The target is a peptidase.

Target sequence: MIKSFGHRALKRLYEQDDGSRLPQDMVPRIAAILAALDSAGSPQDLDRPSLRLHPLKGKRQGKWAVTVRANWRITFSMSDGNAFDVDFEDYH

Starting nanobody binder, numbered sequentially along the chain: EVQLQASGGGFVQPGGSLRLSCAASGYRRILLLVGWFRQAPGKEREFVSAIIRLSGSETYYADSVKGRFTISRDNSKNTVYLQMNSLRAEDTATYYCAPAAFDLDDEGGFYSHYWGQGTQVTVSS

Here is the predicted structure of the unmutated complex.
Amino acid sequence: MIKSFGHRALKRLYEQDDGSRLPQDMVPRIAAILAALDSAGSPQDLDRPSLRLHPLKGKRQGKWAVTVRANWRITFSMSDGNAFDVDFEDYH
Amino acid sequence: EVQLQASGGGFVQPGGSLRLSCAASGYRRILLLVGWFRQAPGKEREFVSAIIRLSGSETYYADSVKGRFTISRDNSKNTVYLQMNSLRAEDTATYYCAPAAFDLDDEGGFYSHYWGQGTQVTVSS
Repeated sequence: MIKSFGHRALKRLYEQDDGSRLPQDMVPRIAAILAALDSAGSPQDLDRPSLRLHPLKGKRQGKWAVTVRANWRITFSMSDGNAFDVDFEDYH
Repeated sequence: EVQLQASGGGFVQPGGSLRLSCAASGYRRILLLVGWFRQAPGKEREFVSAIIRLSGSETYYADSVKGRFTISRDNSKNTVYLQMNSLRAEDTATYYCAPAAFDLDDEGGFYSHYWGQGTQVTVSS
């Protein structure tokens, strides 16, 4: 399950089924990634080719990233089958 | 851990109808994407239908059930339904509902890592 968010628009989509605060062309893909996180037991459950799952380094060690499109990604940490600090960012 | 309970299976004649229910216990948010899957004896489990909790509630169907099956959702009861009409012998299987994920590399590719008990649907003369 997703336990916390770093991004208010993601939280709104997940908790209220309201994607109006996100880029509309990305909403279906973001929703698919949130559904995967919601049902995941570990980060490896998101190891799909198009997601390009990878661990983050340095200050963000312990977090993972998956690709939404282009430079946009969803980042998160996982513990005991739950996802935390789920965020949506452009990482130029 | 999320547990989804499938129910409503039974025996039905060809051309008949049946409605399956999928209810979650304990976790409201786990119903973001729910899928129906089925497995006939000796065959691999296959995707049937899915519904996502998004503006307008998008629905998806396998080609073999389009036009005959309808997935729906009652958010007030946290329950997903599968209405099965015009049933055929080849629809005989154990039906499972599960928290699902969408494979972005394979449009309409749905999968799950977690499976509860299924409900048996038998279509026979």

Every structure and binding outcome here comes from prediction, and none is measured.

## Position 55

Is binding to the target worse or better with binder Ser55 to Asn, in CDR2?

Prediction: Far better, and this variant becomes the parent. Ser55 only grazes Asp17 in a target loop, whereas Asn55 and its neighbour Gly56 both hydrogen-bond to it through their backbones. Asparagine probably helps by favouring a turn that presents the backbone to the aspartate.

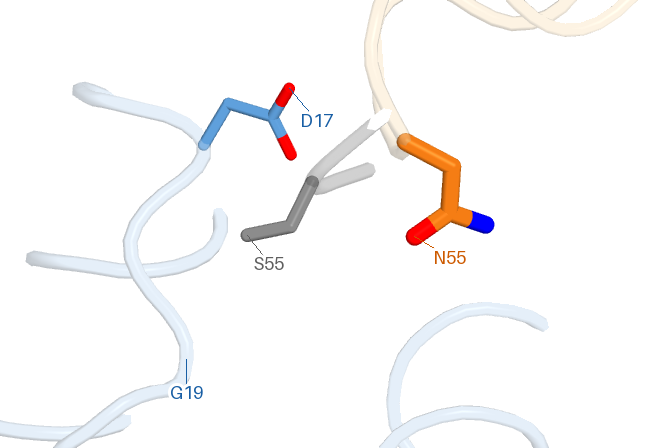
Binder Ser55 to Asn, with the old side chain gray, the new one orange, and target Asp17 and Gly19 blue. Only one of the repeated predictions is pictured each time, with dashes for its possible hydrogen bonds; the text counts only contacts that most of the models share.

## Positions 111 and 114

What is the binding outcome of Tyr111 to His with Tyr114 to Phe, in the binder's CDR3?

Prediction: A large reduction, so the parent stays. Tyr111 rests against target Arg48, and Tyr114 hydrogen-bonds to target Asp45 and the Gly41 backbone. The variant cannot be placed reliably on the target. Losing the Tyr114 hydroxyl may matter, but either mutation could be responsible.

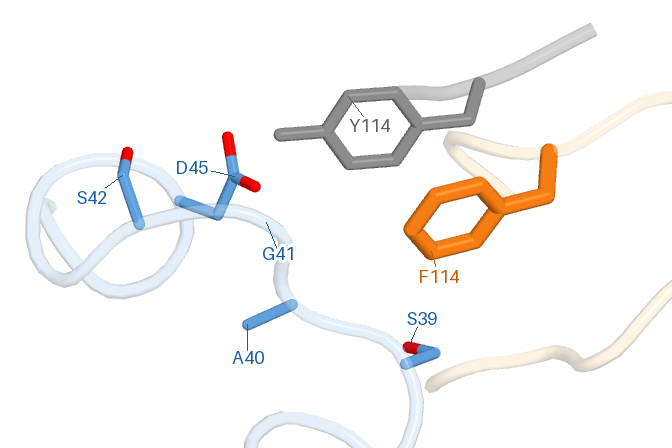
Binder Tyr114 to Phe, with target Ser39, Gly41, Ser42 and Asp45.

## Position 101

Does binder Ala101 to Lys, in CDR3, give the target a stronger partner than the parent?

Prediction: No, a much weaker one, and it is dropped. Alanine's methyl group sits against Ala36 on a target helix. With lysine, no dependable binding arrangement emerges, which suggests that a long, charged side chain suits this close, nonpolar contact poorly.

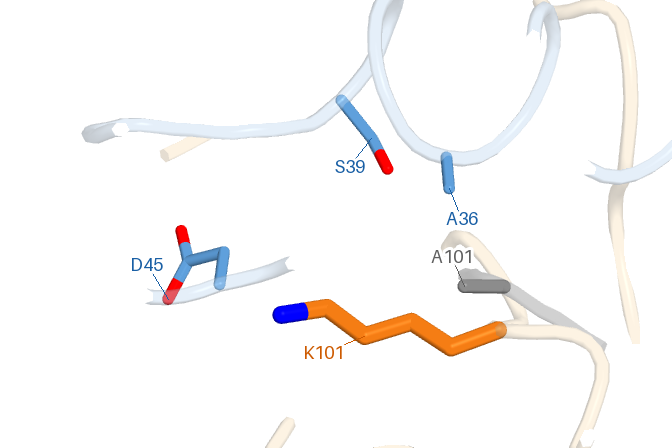
Binder Ala101 to Lys, with target Ala36, Ser39 and Asp45.

## Position 54

Is binding worse or better with binder Leu54 to Ile, in CDR2?

Prediction: Better, and Ile54 joins Asn55 in the parent. Both side chains touch target Leu13, Asp17 and Ala31, while binder Leu104 gains a contact with target Leu51. Branching closer to the backbone may fit this largely hydrophobic patch more neatly, though the unchanged local contacts do not explain the gain.

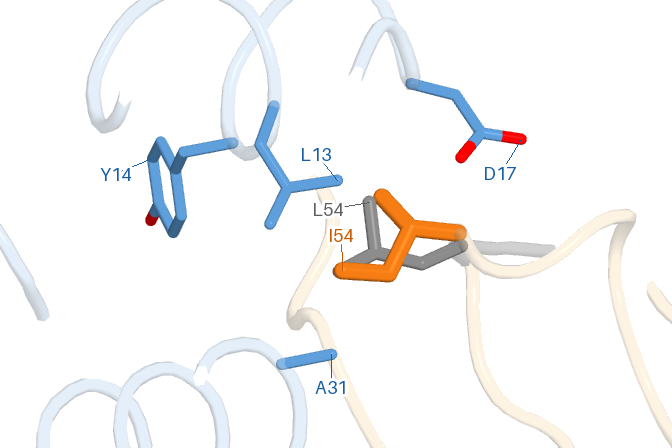
Binder Leu54 to Ile, with target Leu13, Tyr14, Asp17 and Ala31.

## Position 32

What happens to binding with binder Leu32 to Ala, in CDR1?

Prediction: A reduction, so leucine stays. Alanine keeps the contacts with target Ala35 and Asp38, including its backbone hydrogen bond, but cannot reach target Tyr14 or Leu34. Binder Ile54 also trades target Leu13 and Asp17 for Tyr14. The shorter side chain probably leaves hydrophobic surface poorly covered.

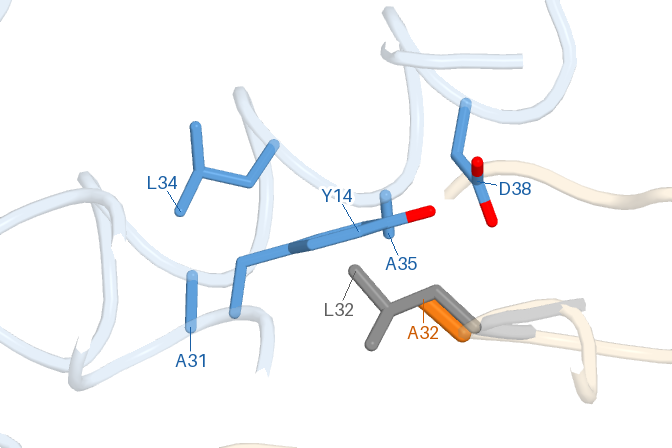
Binder Leu32 to Ala, with target Tyr14, Leu34, Ala35 and Asp38.

## Position 29

Does binder Arg29 to Lys, in CDR1, make a stronger partner for the target?

Prediction: No, an equivalent one, and the parent keeps arginine. Lysine still lies against target Met1 but loses the hydrogen bond to the backbone of target Ile2. That bond appears to contribute little.

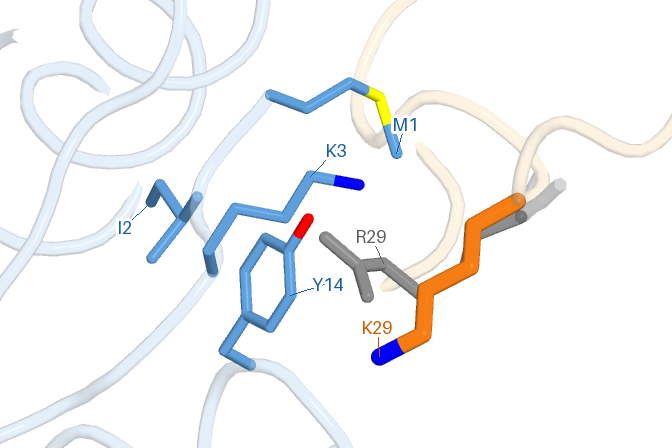
Binder Arg29 to Lys, with target Met1, Ile2, Lys3 and Tyr14.

## Positions 31 and 101

Is binding worse or better when the binder combines Leu31 to Pro, in CDR1, with Ala101 to Lys?

Prediction: Far worse, and neither is kept. Position 31 hardly meets the target either way. Lys101 exchanges the contact with target Ala36 for a salt bridge to target Asp45, while binder Ala100 loses its backbone hydrogen bond to target Ser39, and packing on target Met1 and Ser50 is reduced. Lysine is the likelier cause, given its effect alone, and a new salt bridge evidently guarantees no gain.

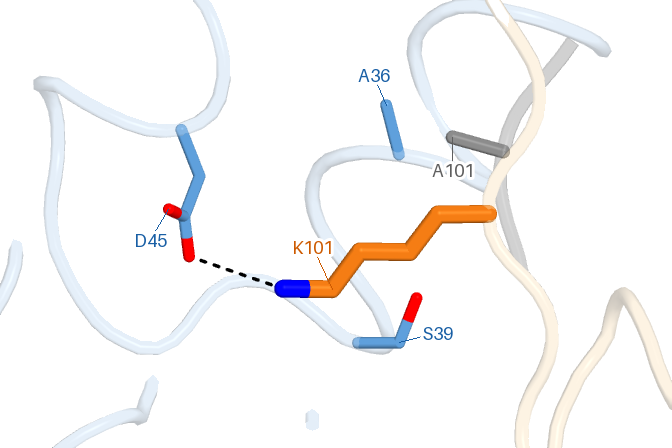
Binder Ala101 to Lys, with target Ala36, Ser39 and Asp45.

## Position 55 again

What is the binding outcome of returning binder Asn55 to Ser?

Prediction: A large reduction, so asparagine stays. The backbone hydrogen bond from position 55 to target Asp17 disappears. Binder Ile54 also loses touch with Asp17, and contacts with target Asp38 and Ser39 are lost farther away. This CDR2 turn may therefore help to seat the other loops.

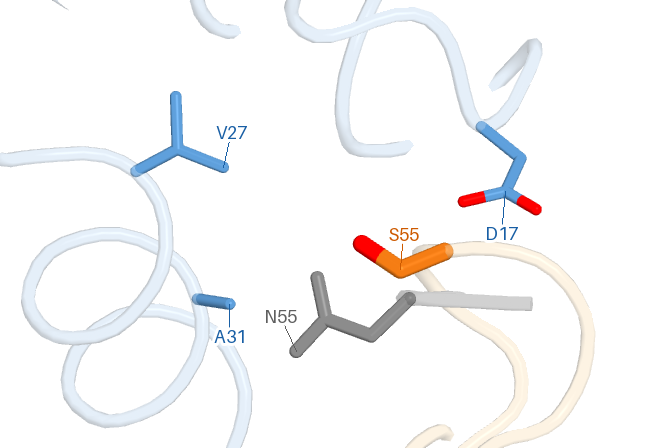
Binder Asn55 to Ser, with target Asp17, Val27 and Ala31.

## Positions 27 and 111

Does the target gain a stronger partner from binder Tyr27 to Leu with Tyr111 to Gln?

Prediction: No, a much weaker one, and the parent stands. Tyr27 in CDR1 lies against target Met1, and Tyr111 against target Arg48. Broad aromatic rings make good surfaces for such long side chains, but the variant's placement is uncertain and the mutations' effects cannot be separated.

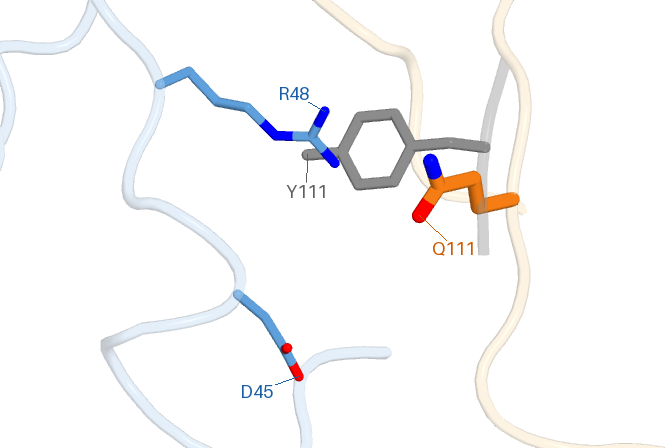
Binder Tyr111 to Gln, with target Asp45 and Arg48.

## Positions 53 and 100

Is binding worse or better with binder Arg53 to Trp, in CDR2, and Ala100 to Gly, in CDR3?

Prediction: Far worse, so both are discarded. In the parent, Arg53 hydrogen-bonds to the backbone of target Tyr14, and the Ala100 backbone to target Ser39. The variant yields no convincing complex. Tryptophan's bulk, glycine's flexibility or both could account for that.

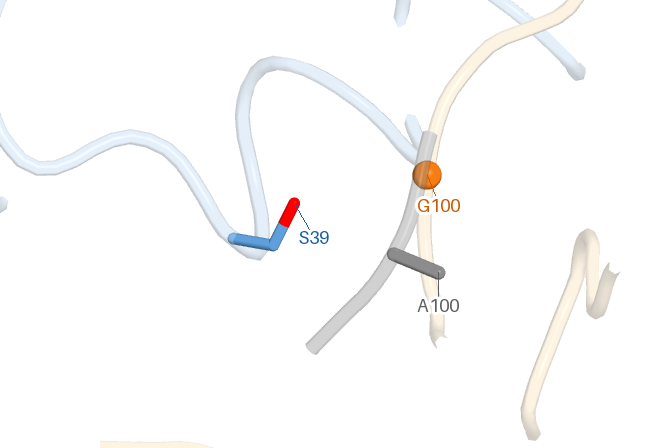
Binder Ala100 to Gly, with target Ser39.

## Positions 29 and 32

What do Arg29 to Gly and Leu32 to Tyr, together in the binder's CDR1, do to binding?

Prediction: A large reduction, leaving the parent in place. Arg29 contacts target Met1 and Ile2, while Leu32 nestles among target Tyr14, Leu34, Ala35 and Asp38. Glycine removes a side chain and tyrosine may crowd its site, but without a trustworthy model of this complex, both explanations are conjecture.

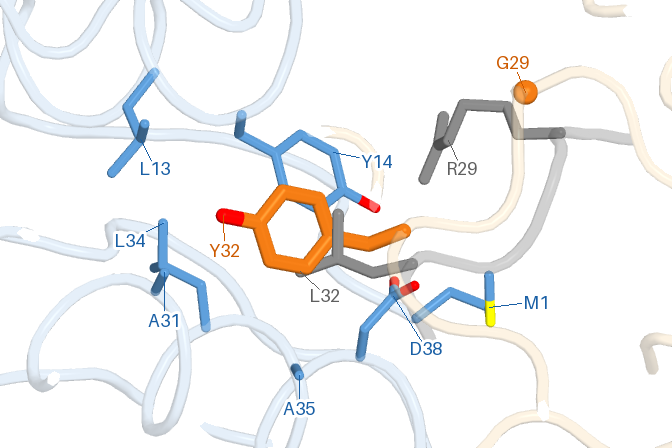
Binder Leu32 to Tyr and Arg29 to Gly, with target Met1, Tyr14, Leu34, Ala35 and Asp38.

## Position 101 again

With Ile54 now in the parent, does binder Ala101 to Lys alone make a stronger partner?

Prediction: No, a much weaker one, and alanine stays. Once more the binder finds no clear seat on the target. The mutation in CDR2 seems to do nothing to relax the preference for a small residue opposite target Ala36.

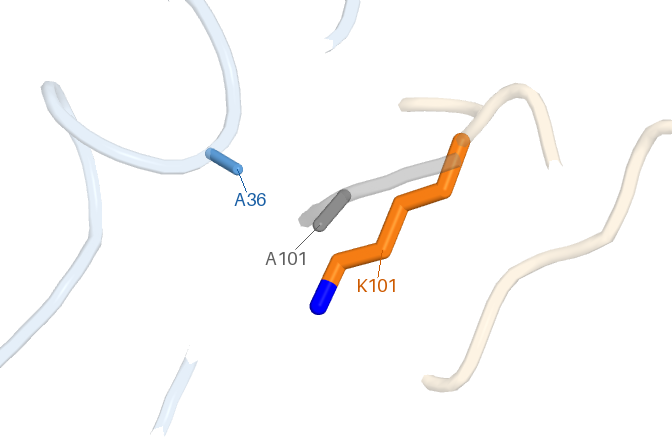
Binder Ala101 to Lys, with target Ala36.

## Position 102

Is binding worse or better with binder Phe102 to Leu, in CDR3?

Prediction: Far worse, so phenylalanine is retained. Leucine still touches target Ala32, but binder Arg29 loses its packing with target Met1, and binder Leu32 its hold on target Asp38. The flat ring may set the binder's angle against the helix in a way that leucine cannot.

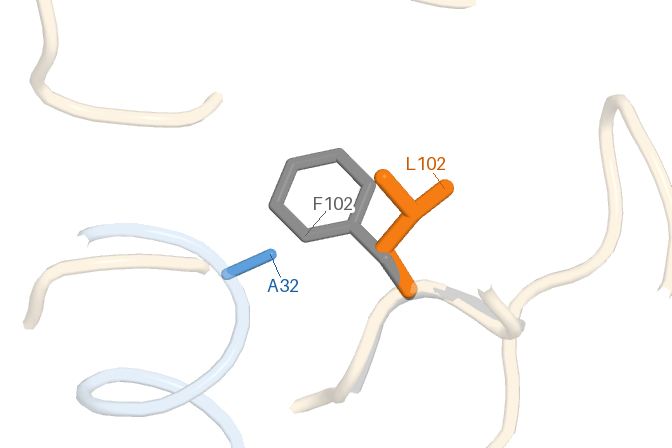
Binder Phe102 to Leu, with target Ala32.

## Position 54 again

What is the binding outcome of binder Ile54 to His?

Prediction: A large reduction, and isoleucine remains. Ile54 fits against target Leu13, Asp17 and Ala31, whereas the histidine variant has no well-defined bound position. Since leucine and isoleucine are both accommodated, this patch probably prefers an aliphatic side chain to a polar ring.

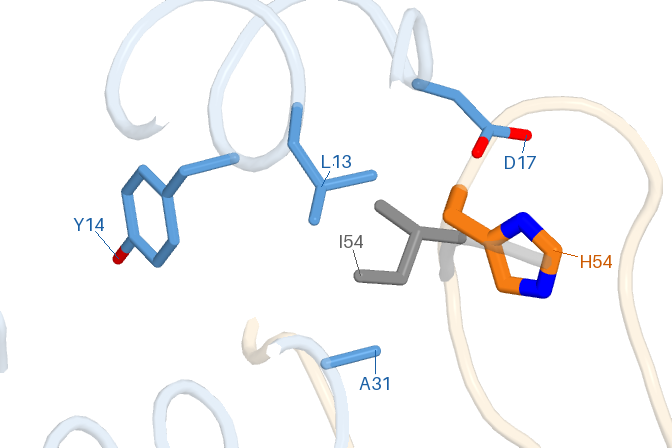
Binder Ile54 to His, laid onto the parent's pose, with target Leu13, Tyr14, Asp17 and Ala31.

## Position 105

Does binder Asp105 to Asn, in CDR3, give the target a stronger partner?

Prediction: No, a much weaker one, and it is set aside. Aspartate forms a salt bridge with target Arg48, touches Pro49 and hydrogen-bonds to the backbone and side chain of Ser50. Asparagine merely rests against Ser50. Binder Asp103 picks up interactions with target Arg29 and Ser50, apparently without compensating. As the shape changes so little, the lost charge is the likely cause.

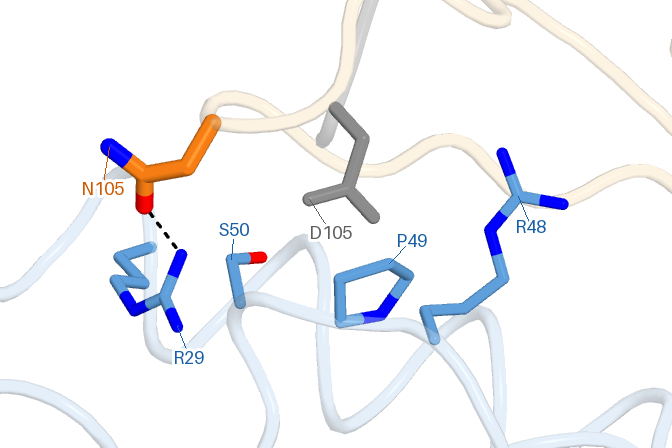
Binder Asp105 to Asn, with target Arg29, Arg48, Pro49 and Ser50.

## Positions 31 and 112

Is binding worse or better with binder Leu31 to Pro, in CDR1, and Ser112 to Ala, in CDR3?

Prediction: Better, and both enter the parent. Pro31 only brushes target Asp38, position 112 has no consistent target contact before or after, and binder Leu104 loses target Leu51. The contacts do not explain the gain. Proline might stiffen CDR1, but neither mutation is tested alone.

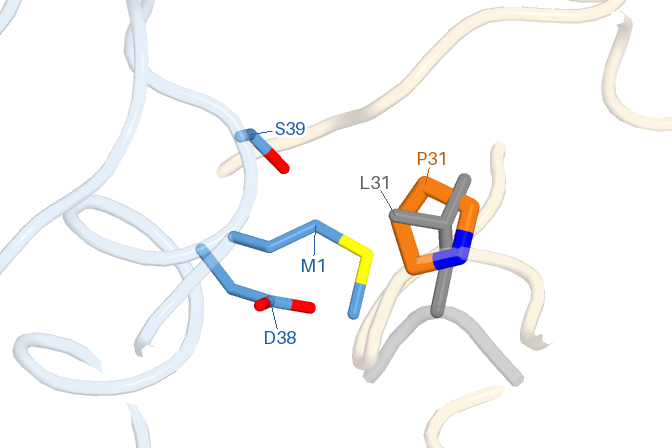
Binder Leu31 to Pro, with target Met1, Asp38 and Ser39.

## Positions 32 and 100

What happens to binding with binder Leu32 to Lys and Ala100 to Thr?

Prediction: No meaningful shift, so the parent is unchanged. Lys32 gives up target Leu34 and Ala35 but lies along Tyr14 and Asp38, adding a hydrogen bond to the Tyr14 backbone. The Thr100 backbone bonds to target Ser39, and binder Ile54 takes over target Leu34 and Ala35. Meanwhile, binder Arg53 and Gly56 lose their hydrogen bonds to the target. The gains and losses plausibly cancel.

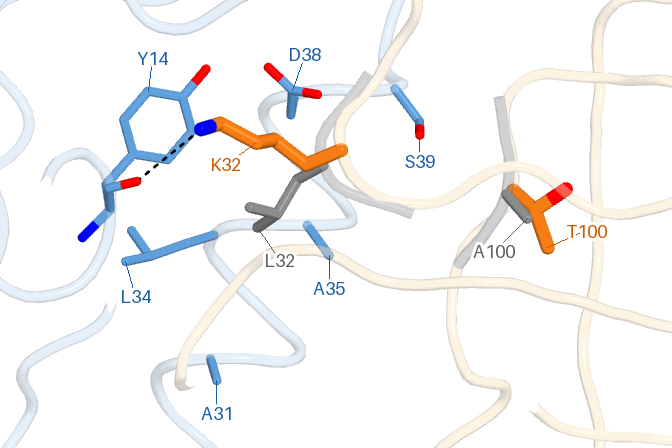
Binder Leu32 to Lys and Ala100 to Thr, with target Tyr14, Leu34, Ala35, Asp38 and Ser39.

## Position 52

Does binder Ile52 to Leu, in CDR2, make a stronger partner than the parent?

Prediction: No, an equivalent one, and it is not adopted. Isoleucine just skims target Ala35, and leucine makes no lasting contact, although binder Pro31 now meets target Met1. Position 52 seems peripheral enough to tolerate this conservative swap.

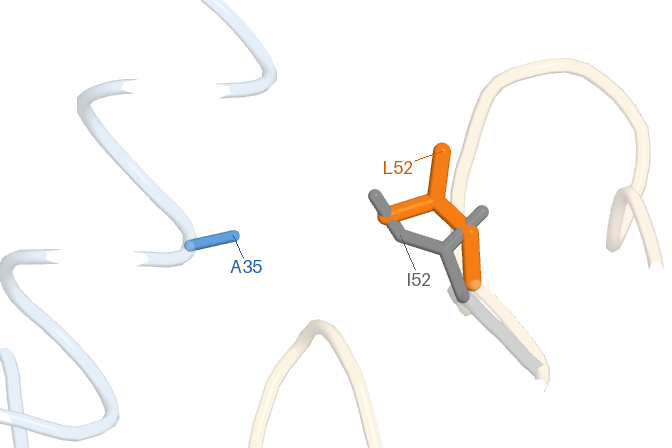
Binder Ile52 to Leu, with target Ala35.

## What the target wants

The best design overall carries Leu31 to Pro, Leu54 to Ile, Ser55 to Asn and Ser112 to Ala, and is predicted to bind far better than the starting nanobody.

Final sequence: EVQLQASGGGFVQPGGSLRLSCAASGYRRIPLLVGWFRQAPGKEREFVSAIIRINGSETYYADSVKGRFTISRDNSKNTVYLQMNSLRAEDTATYYCAPAAFDLDDEGGFYAHYWGQGTQVTVSS

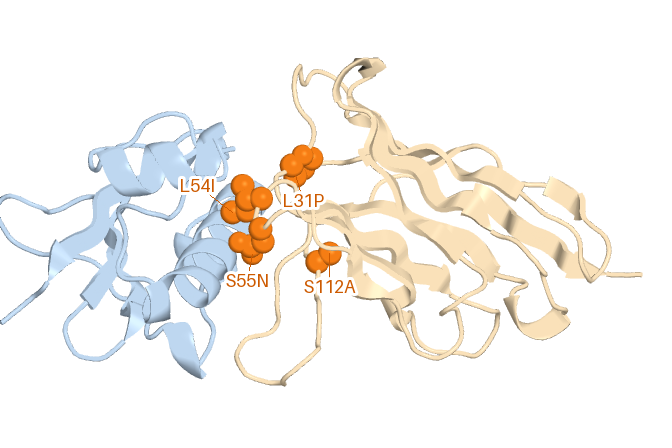
The whole final complex, with the target pale blue, the binder pale orange and the side chains that differ from the start as orange spheres.

Against the target's helices, the predictions favour closely fitted nonpolar side chains on the binder: isoleucine at 54, a small alanine at 101 and an aromatic ring at 102. Binder position 32 appears to need enough length to reach target Tyr14. Leucine provides it, and lysine is tolerated alongside Thr100.

Around that core, the predictions favour specific polar contacts. Binder Asn55 supports backbone hydrogen bonding to target Asp17, and a negative charge at binder position 105 engages target Arg48 and Ser50. Binder Tyr27, Arg53, Tyr111 and Tyr114 are worth keeping, as are Pro31 and Ala112, although the evidence for all of these comes from paired mutations.

Conservative swaps at binder positions 29 and 52 make little predicted difference. The choices to avoid, because each is expected to weaken binding, are alanine at 32, histidine at 54, serine at 55, lysine at 101, leucine at 102 and asparagine at 105.